# Self-test: what makes a nanobody fit a PsbP-like domain?

Target, a bacterial protein with a PsbP C-terminal domain: MKNIILLWPFLLLACSGQSSEQTPETRRSDSSAGSLTWEAPAGWVEESPSSPMRKAQFSLPRAENDTEDGSVVLFHFPGGGSAQANLQRWYGQFKQPDGRSSADVADIKQSTVNGLKQTTVELTGTFLFKQNMMSQNATEKPNFKMLAAVIETNSGPWFVKCVGPEKTVGKWQSSFDEFLATLKM

Starting binder, a nanobody: QVQLVETGGGLVQAGGSLRLSCAASGRTSSIGYMAWFRQAPGTEREFVALISRSGGTVYADSVKGRFVISRDNDKNMAYLQMNSLKSEDTAIYYCGAIRVDHGYSEDVEEVIDYWGQGTQVTVSS

Computed backbone of the complex, before any changes:
Amino acid sequence: MKNIILLWPFLLLACSGQSSEQTPETRRSDSSAGSLTWEAPAGWVEESPSSPMRKAQFSLPRAENDTEDGSVVLFHFPGGGSAQANLQRWYGQFKQPDGRSSADVADIKQSTVNGLKQTTVELTGTFLFKQNMMSQNATEKPNFKMLAAVIETNSGPWFVKCVGPEKTVGKWQSSFDEFLATLKM
Amino acid sequence: QVQLVETGGGLVQAGGSLRLSCAASGRTSSIGYMAWFRQAPGTEREFVALISRSGGTVYADSVKGRFVISRDNDKNMAYLQMNSLKSEDTAIYYCGAIRVDHGYSEDVEEVIDYWGQGTQVTVSS
């Protein structure tokens, strides 16, 4: 039982052991008044957001034998919009090997967390990746998984999107649920 | 359908200012967001600024404090006021529009429904 202490080194390694094992007291939040706040789960690797719409960006270290890491992005558009239209867009990013529509196979749940309505989507399939936005062709990535959420707020919807190889996303799925539980205004 | 036409590009000295305009025509009531992108030779097109119908704005870090996006909903116009111009601002500037019923993306370019043809901005040193 005392050898369980050896589990901490991985969680503490990022900052001479002090910051990588960060407890809830080091919570990160967006400081804008009336903005969404969040806390990154242990093991998520924070990245500089690659665009202004991305409020936070992370990589999820790959599972054994996967060839790429998972990705998590939190993003927001000012002025509000339609959660339903965004679900349709996400379904269009996946093709089903058996020919069914992604909308028919997606697992959708609704809940209220910290006073905010959340619509969550879980979807597995062939991910249609476009390397260039002007490209007519998409690279097909089989055995990919998406975990996504729309968080409805009075300043419009916020979005969390996790995409990666199915085993990698599955490895991190409980931490994704943990992340969603931290979202509050 | 919606057409977008950019005007106001040209040659300007570093430190100078330029104002771009984007006129929308057609089914303009369907436009939710208007945006500016730019592309320099040998680079990917990059986001510059976005404005919602209600006036909410987002800027790329490289232009914050120097560029100002605005719009006139009654005239179906978007504007980009570019101040303190630098040689690295040299690019073709494109106007884009997103429909009110379109979904959202972490990468704005993915959800642009309509593009203008672009206007050249050249900043001489």

Residues are numbered sequentially along each chain shown. No laboratory binding data enter this document: the structures and the outcomes alike are computed.

The site on the target is mostly nonpolar with a charged rim. Pro52 and Met53 sit in one loop, Phe77 and Pro78 lead into a glycine-rich loop (Gly79 to Gly81), and Phe75 and Phe159 lie on strands. Arg54, Arg89 and Lys161 supply positive charge. In the starting model, the binder's Tyr33 (CDR1), Phe47 (framework), Leu50 and Val58 (CDR2) cover the nonpolar part, while the long CDR3 reaches the glycines, the helix around Asn86 and the arginines.

Each variant below changes the working design, which is the best design so far. Try to answer before reading the prediction.

## 1. Gly103 to Ser, Tyr104 to Ile, Glu110 to Ala

All three edits are in CDR3. Gly103 only grazes the target's Ala85, Asn86 and Arg89. Tyr104 packs against Phe77, Gly81, Asn86 and Phe159, its side chain hydrogen-bonds to the backbone of Gly80 and Gly81, and its own backbone bonds to Asn86 and Arg89. Glu110 forms a salt bridge with Arg89 and rests on Met133. Should these edits be prioritized when choosing which binders to make?

Prediction: No, deprioritize them; modelled binding falls sharply, and the working design stays as it was. Ser103 now packs on its three neighbors, but Ile104 keeps only Phe77 and Ala110 only Met133. A likely factor is that neither new side chain can replace the lost polar contacts, though the edits cannot be separated.

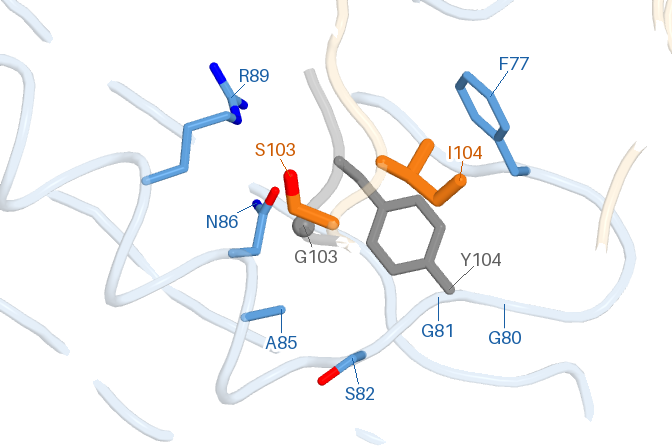
Close-up of binder edits Tyr104 to Ile and Gly103 to Ser, with old side chains gray, new ones orange, and target residues including Phe77, Gly80, Gly81, Asn86 and Arg89 blue. Each close-up shows one of several predicted models, with close polar atoms joined by dashes; the text counts only contacts that most of the models share.

## 2. Ser52 to Gly

Ser52, in CDR2, lightly touches the target's Pro78 and Gly79. Is the Ser52 to Gly variant predicted to bind the target more strongly?

Prediction: No, it appears to bind more weakly, so the edit is dropped. Gly52 has no lasting contact. Elsewhere in the binder, Leu50 loses Pro78, Val108 loses Phe77, and the backbone of Tyr104 loses its bond to Arg89. The contacts do not show how so small an edit would cause those shifts.

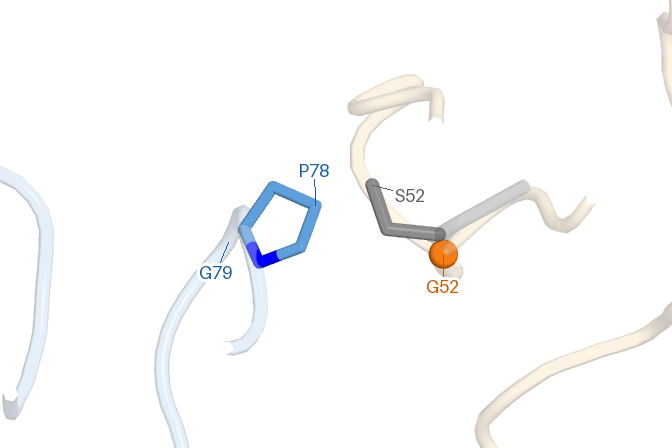
Close-up of binder edit Ser52 to Gly beside the target's Pro78 and Gly79.

## 3. Leu50 to Arg

Leu50, in CDR2, packs against the target's Met53 and Pro78. Following Leu50 to Arg, how does the binder compare with the working design in its predicted binding?

Prediction: It binds much worse than the reference, which is retained. The new complex is not modelled reliably enough to read contacts for Arg50. The likely problem is a large, charged side chain where a nonpolar one had nonpolar neighbors.

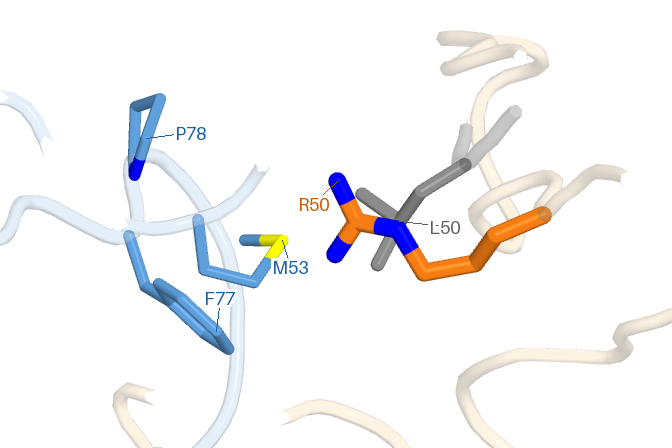
Close-up of binder edit Leu50 to Arg near the target's Met53, Phe77 and Pro78.

## 4. Leu50 to Pro, Ser54 to Leu

Both edits are in CDR2. Leu50 packs on the target's Met53 and Pro78, while Ser54 only brushes Gly79. Which better describes this variant: a stronger binder than the working design, or a weaker one?

Prediction: A weaker one, by the model's estimate, and neither edit is kept. Pro50 now meets Phe77, and Leu54 packs on Gly79. The binder's Ser52 and Val58 also gain Phe77, but Val58 loses Met53, Tyr104 loses its packing on Asn86, and the Tyr33 side chain loses its hydrogen bond to the backbone of Pro78. Proline's smaller side chain may cover the nonpolar patch less well, but this pair alone does not assign the blame.

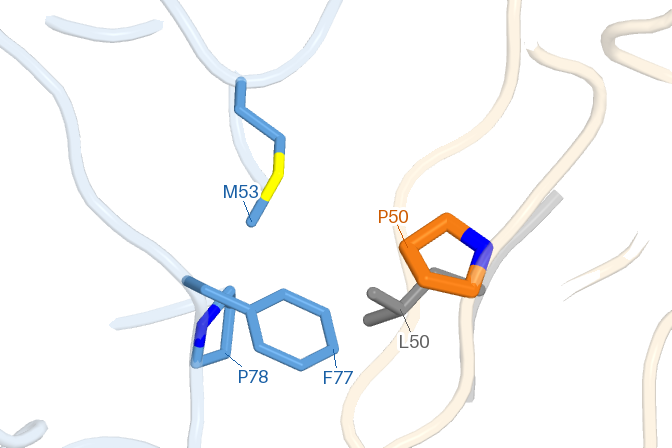
Close-up of binder edit Leu50 to Pro near the target's Met53, Phe77 and Pro78.

## 5. Tyr33 to Pro, Val58 to Leu

Tyr33, in CDR1, packs on the target's Phe77 and Pro78, and its side chain hydrogen-bonds to the backbone of Pro78 and Gly80. Val58, in CDR2, packs on Pro52, Met53 and Pro78. Does this pair of edits reduce the binder's predicted affinity for the target?

Prediction: Yes, it reduces it, and the working design is unchanged. Leu58 keeps all of valine's neighbors, but Pro33 keeps only Phe77. Leu50 loses Met53 and Pro78, and the Tyr104 side chain loses its bond to Gly81, while Ser54 gains one to the backbone of Gly79. A plausible reason is that proline's side chain cannot make tyrosine's hydrogen bonds, although Leu58 may contribute.

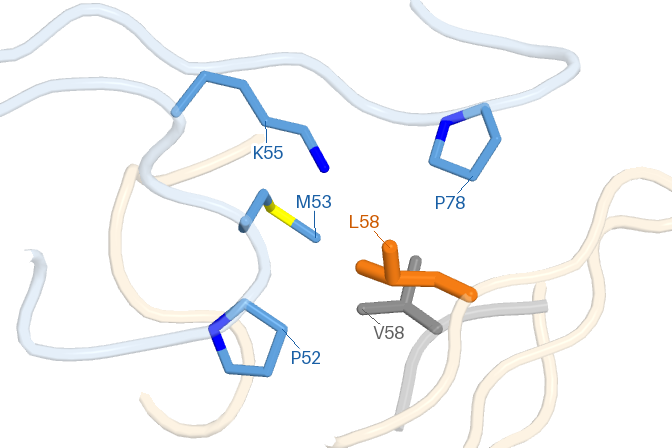
Close-up of binder edit Val58 to Leu near the target's Pro52, Met53, Lys55 and Pro78.

## 6. Val58 to Met, Gly103 to Tyr, Glu109 to Tyr

Val58 packs on the target's Pro52, Met53 and Pro78. In CDR3, Gly103 skims Ala85, Asn86 and Arg89, and Glu109 rests on Met133. Should these edits be prioritized when choosing which binders to make?

Prediction: No, deprioritize them; modelled binding falls by a large margin, and none is carried forward. Met58 and Tyr109 keep the old neighbors, Tyr103 packs more fully on its three, and Val111 gains Phe77. The contacts therefore do not explain the loss, and no single edit can be blamed.

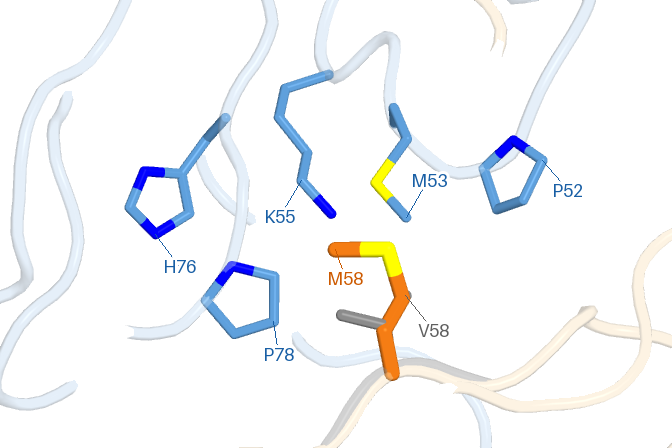
Close-up of binder edit Val58 to Met, the old binder laid onto the new pose, with the target's Pro52, Met53, Lys55, His76 and Pro78.

## 7. Ser54 to Arg, Glu106 to Tyr

Ser54 barely reaches the target's Gly79. Glu106, in CDR3, bonds through its backbone to Ser51, packs on Arg54, Val73 and Phe75, and forms salt bridges with Arg89 and Lys161. Is this variant predicted to bind the target more strongly?

Prediction: No, it appears comparable, and the working design stays in place. Arg54 of the binder finds no lasting contact. Tyr106 keeps the backbone bond and the packing but, being uncharged, gives up both salt bridges; Val108 also loses Phe77. The salt bridges may be worth little here, unless the other edit offsets their loss.

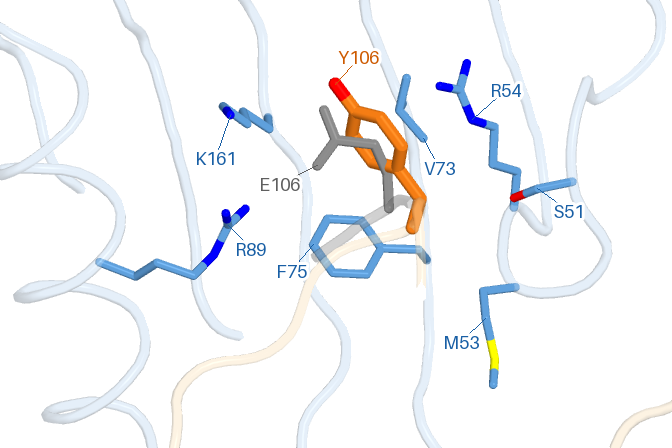
Close-up of binder edit Glu106 to Tyr near the target's Ser51, Arg54, Val73, Phe75, Arg89 and Lys161.

## 8. Ser54 to Leu

Ser54, at the edge of CDR2, makes only slight contact with the target's Gly79. Following Ser54 to Leu alone, how does the binder compare with the working design in its predicted binding?

Prediction: It binds comparably, so the working design is not replaced. Leu54 has no steady target contact, which fits a position that matters little. Since this edit alone is neutral, the loss in variant 4 points mainly toward Leu50 to Pro.

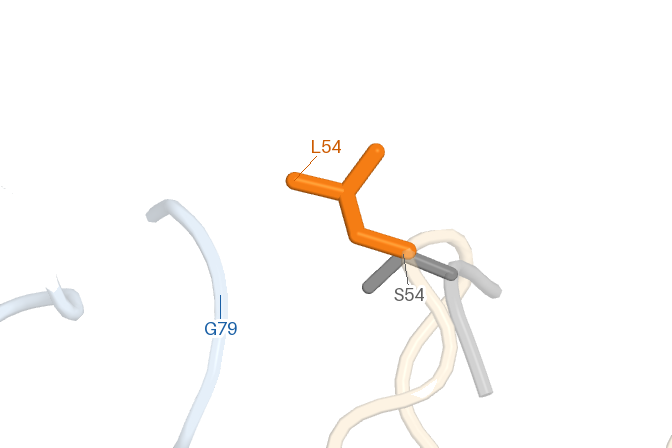
Close-up of binder edit Ser54 to Leu beside the target's Gly79.

## 9. Gly32 to Lys, Glu106 to Pro

Gly32, in CDR1, has no steady contact with the target. Glu106 has the backbone bond to Ser51, the packing on Arg54, Val73 and Phe75, and the salt bridges to Arg89 and Lys161. Which better describes this variant: a stronger binder than the working design, or a weaker one?

Prediction: A stronger binder, as modelled, and both edits join the working design. Lys32 still has no steady contact, and Pro106 keeps everything except the salt bridges. The contacts do not account for the gain, nor do they divide it between the edits.

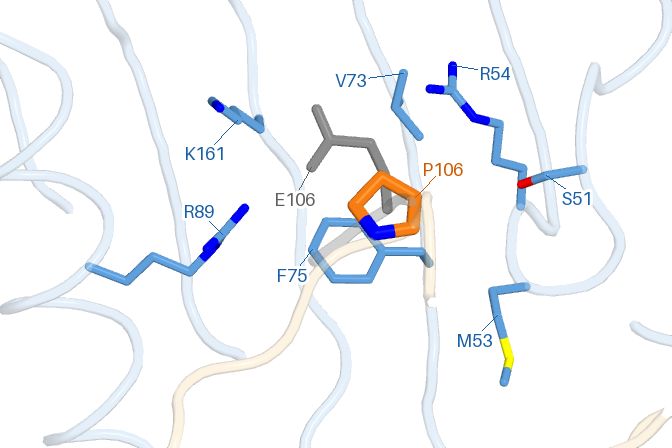
Close-up of binder edit Glu106 to Pro near the target's Ser51, Arg54, Val73, Phe75, Arg89 and Lys161.

## 10. Tyr104 to Leu

In the current model Tyr104 packs on the target's Phe77, Gly81, Asn86 and Phe159. Its side chain bonds to the backbone of Gly80, and its backbone to Asn86 and Arg89. Does Tyr104 to Leu reduce the binder's predicted affinity for the target?

Prediction: No, it raises it, and Leu104 enters the working design. Leucine packs on Phe77 and Phe159 and keeps the backbone bond to Asn86, while the other contacts go. A nonpolar side chain plausibly suits the two phenylalanines, though the contact list alone would not have foretold a gain.

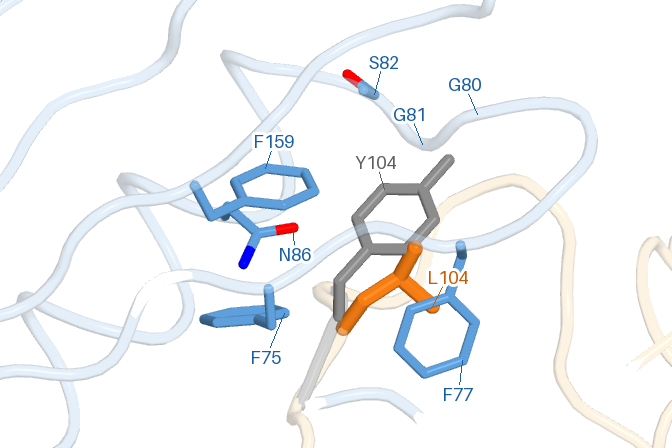
Close-up of binder edit Tyr104 to Leu near the target's Phe77, Gly80, Gly81, Asn86 and Phe159.

## 11. Tyr33 to Thr, Val100 to Ser, Leu104 to Tyr

Tyr33 has its packing on the target's Phe77 and Pro78 and its side-chain bonds to the backbone of Pro78 and Gly80. Val100, in CDR3, has no steady contact. Leu104 packs on Phe77 and Phe159, with its backbone bonded to Asn86. Should these edits be prioritized when choosing which binders to make?

Prediction: No, deprioritize them; binding is expected to fall steeply, and the working design stands. Thr33 and Ser100 make no lasting contact. Tyr104 packs on Phe77 and Gly81 and regains its side-chain bond to Gly80, but loses Phe159. Ser105 gains a bond to Arg89, and Leu50 loses Phe77. Threonine's small, non-aromatic side chain probably leaves a gap, but the shares are unresolved.

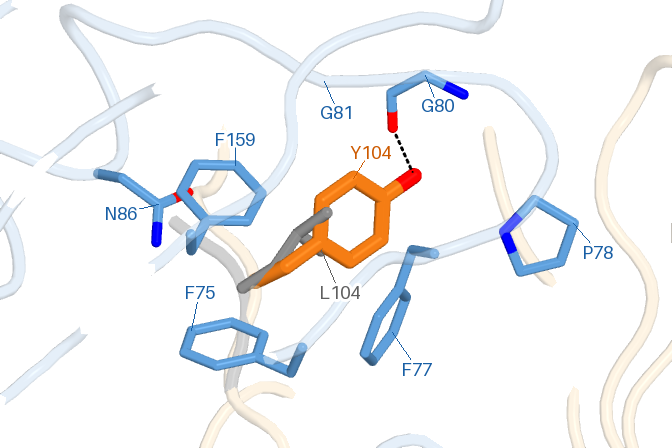
Close-up of binder edit Leu104 to Tyr near the target's Phe77, Gly80, Gly81, Asn86 and Phe159.

## 12. Val58 to Ile, His102 to Phe, Ser105 to Trp

Val58 packs on the target's Pro52, Met53 and Pro78. In CDR3, His102 just touches Ala85, and Ser105 lightly meets Phe75, Phe77 and Arg89. Is this variant predicted to bind the target more strongly?

Prediction: No, it appears to bind far more weakly, and all three edits are set aside. The model gives no trustworthy placement, so the new contacts are unknown. The added bulk, greatest at Trp105, may be hard to fit, but that remains a guess about the set.

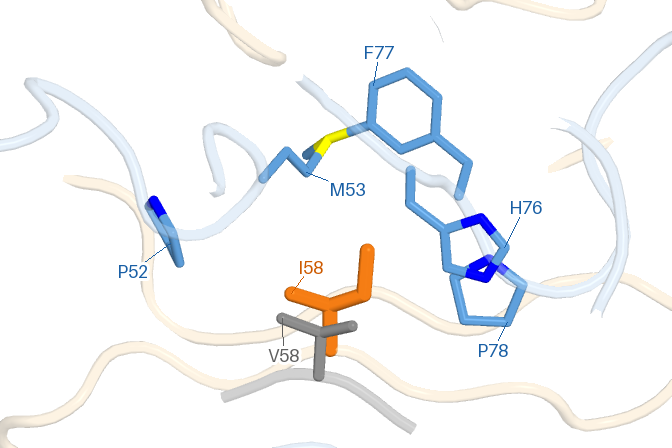
Close-up of binder edit Val58 to Ile near the target's Pro52, Met53, His76, Phe77 and Pro78.

## 13. Leu50 to Phe, Val58 to Leu, Asp107 to Ser

Leu50 now packs on the target's Met53, Phe77 and Pro78, and Val58 on Pro52, Met53 and Pro78. Asp107, in CDR3, forms a salt bridge with Arg54. Following these edits, how does the binder compare with the working design in its predicted binding?

Prediction: It binds much worse than the reference, which remains. Again the pose is too uncertain to read. Uncharged serine cannot keep the salt bridge to Arg54, a likely cost, but the two CDR2 edits may matter as much.

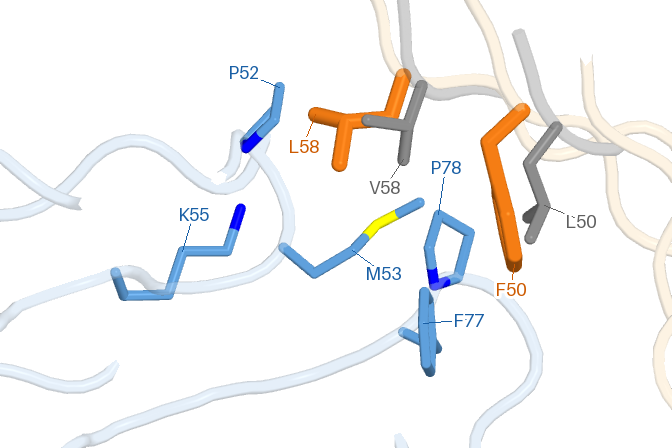
Close-up of binder edits Val58 to Leu and Leu50 to Phe near the target's Pro52, Met53, Lys55, Phe77 and Pro78.

## 14. Val100 to Glu, His102 to Gly, Val111 to Ile

All three edits are in CDR3. Val100 has no steady contact, His102 grazes the target's Ala85, and Val111 packs on Arg89. Which better describes this variant: a stronger binder than the working design, or a weaker one?

Prediction: A stronger binder, by computation, and all three edits are carried forward. Glu100 still touches nothing steadily, and Gly102 still grazes Ala85. Ile111 packs on Phe77 instead of Arg89, a sensible nonpolar match that may help, but the gain belongs to the set.

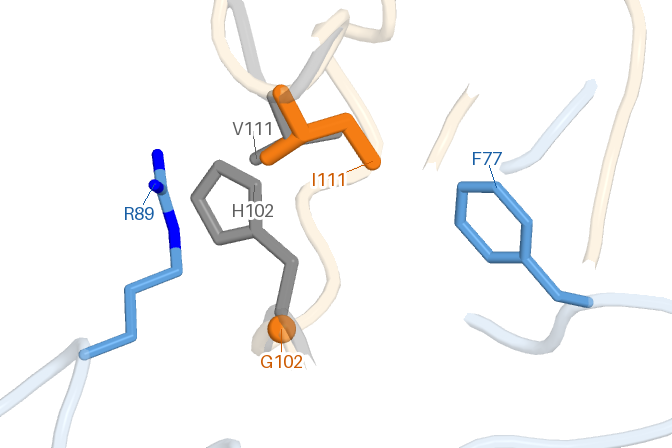
Close-up of binder edits Val111 to Ile and His102 to Gly near the target's Phe77 and Arg89.

## 15. Tyr33 to Lys

Tyr33 still packs on the target's Phe77 and Pro78, and its side chain still bonds to the backbone of Pro78 and Gly80. Does Tyr33 to Lys reduce the binder's predicted affinity for the target?

Prediction: Yes, it reduces it greatly, and Tyr33 stays. Lys33 keeps only Phe77. Nearby, Lys32 loses a side-chain bond to the backbone of Gly79 and Leu50 loses Met53, while Pro106 gains Val73. Lysine is charged and has no aromatic ring, so it is probably a poor substitute against Phe77 and Pro78.

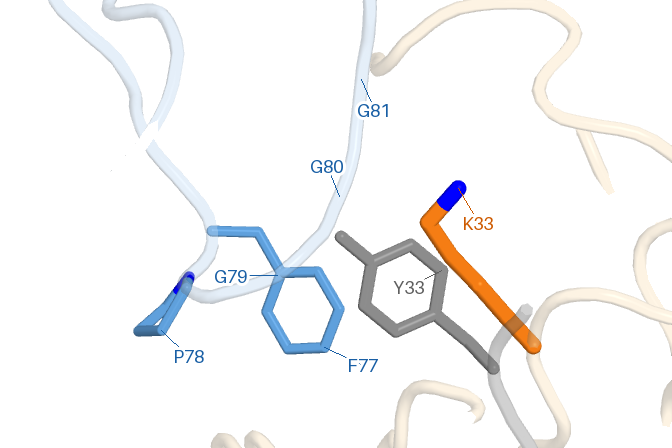
Close-up of binder edit Tyr33 to Lys near the target's Phe77, Pro78, Gly79, Gly80 and Gly81.

## 16. Ser52 to Gly, in the current working design

Ser52 now lightly touches only the target's Pro78. Should Ser52 to Gly be prioritized when choosing which binders to make?

Prediction: No particular reason; modelled binding is about unchanged, and Ser52 is kept. Gly52 has no steady contact, and Asp107 gains Met133. The same edit weakened the starting design in variant 2, so its effect seems to depend on the surrounding sequence.

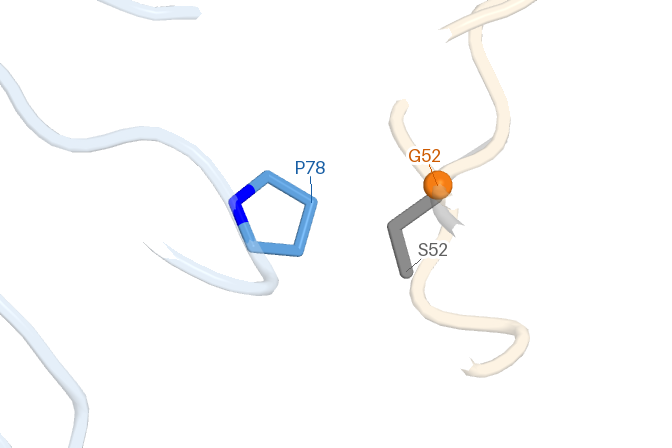
Close-up of binder edit Ser52 to Gly beside the target's Pro78.

## 17. Pro106 to Tyr

Pro106 bonds through its backbone to the target's Ser51 and packs on Met53, Arg54 and Phe75. Is the Pro106 to Tyr variant predicted to bind the target more strongly?

Prediction: No, it appears to bind more weakly, and Pro106 remains. Tyr106 keeps the backbone bond, Arg54 and Phe75, and trades Met53 for Val73; Leu104 gains Gly80. With so much preserved, the contacts do not explain the loss.

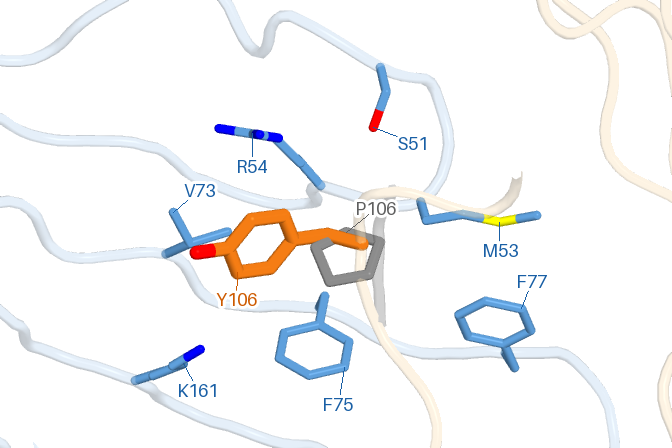
Close-up of binder edit Pro106 to Tyr near the target's Ser51, Met53, Arg54, Val73 and Phe75.

## The best design

The overall best is the working design set by variant 14. It carries Gly32 to Lys, Val100 to Glu, His102 to Gly, Tyr104 to Leu, Glu106 to Pro and Val111 to Ile, and is predicted to bind far better than the start.

Final binder: QVQLVETGGGLVQAGGSLRLSCAASGRTSSIKYMAWFRQAPGTEREFVALISRSGGTVYADSVKGRFVISRDNDKNMAYLQMNSLKSEDTAIYYCGAIREDGGLSPDVEEIIDYWGQGTQVTVSS

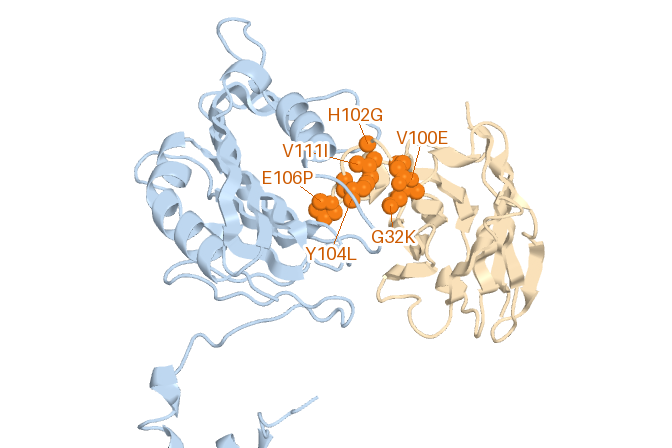
The whole final complex, with the target pale blue, the binder pale orange, and the side chains that differ from the start shown as orange spheres.

## What this target wants from a binder

The predictions favor an aromatic, hydrogen-bonding side chain at position 33. Tyr33 covers the target's Phe77 and Pro78 and bonds to the loop backbone. Lysine alone costs a great deal there, and proline and threonine appear only in losing combinations.

At position 50 they favor leucine, a nonpolar fit to Met53 and Phe77. Arginine alone is strongly disfavored, proline is probably harmful, and phenylalanine was tried only in a losing set. Val58 holds a similar nonpolar patch with Pro52; leucine, methionine and isoleucine never appear in a winning variant, but none was tested alone.

In CDR3, leucine at 104 is favored over tyrosine against Phe77 and Phe159. Proline is favored over tyrosine at 106, where the backbone bond to Ser51 persists with every residue tried. Isoleucine at 111 can reach Phe77, but its own value is unproven.

Acidic Asp107 and Glu110 pair with Arg54 and Arg89. Keeping them is prudent, since the variants that removed either one lost badly, though always alongside other edits. Positions 52 and 54 touch little: leucine at 54 is neutral, and glycine at 52 ranges from harmful to neutral. The main things to avoid are charge at positions 33 and 50, and stacking several bulky edits in one step, which leaves any loss hard to trace.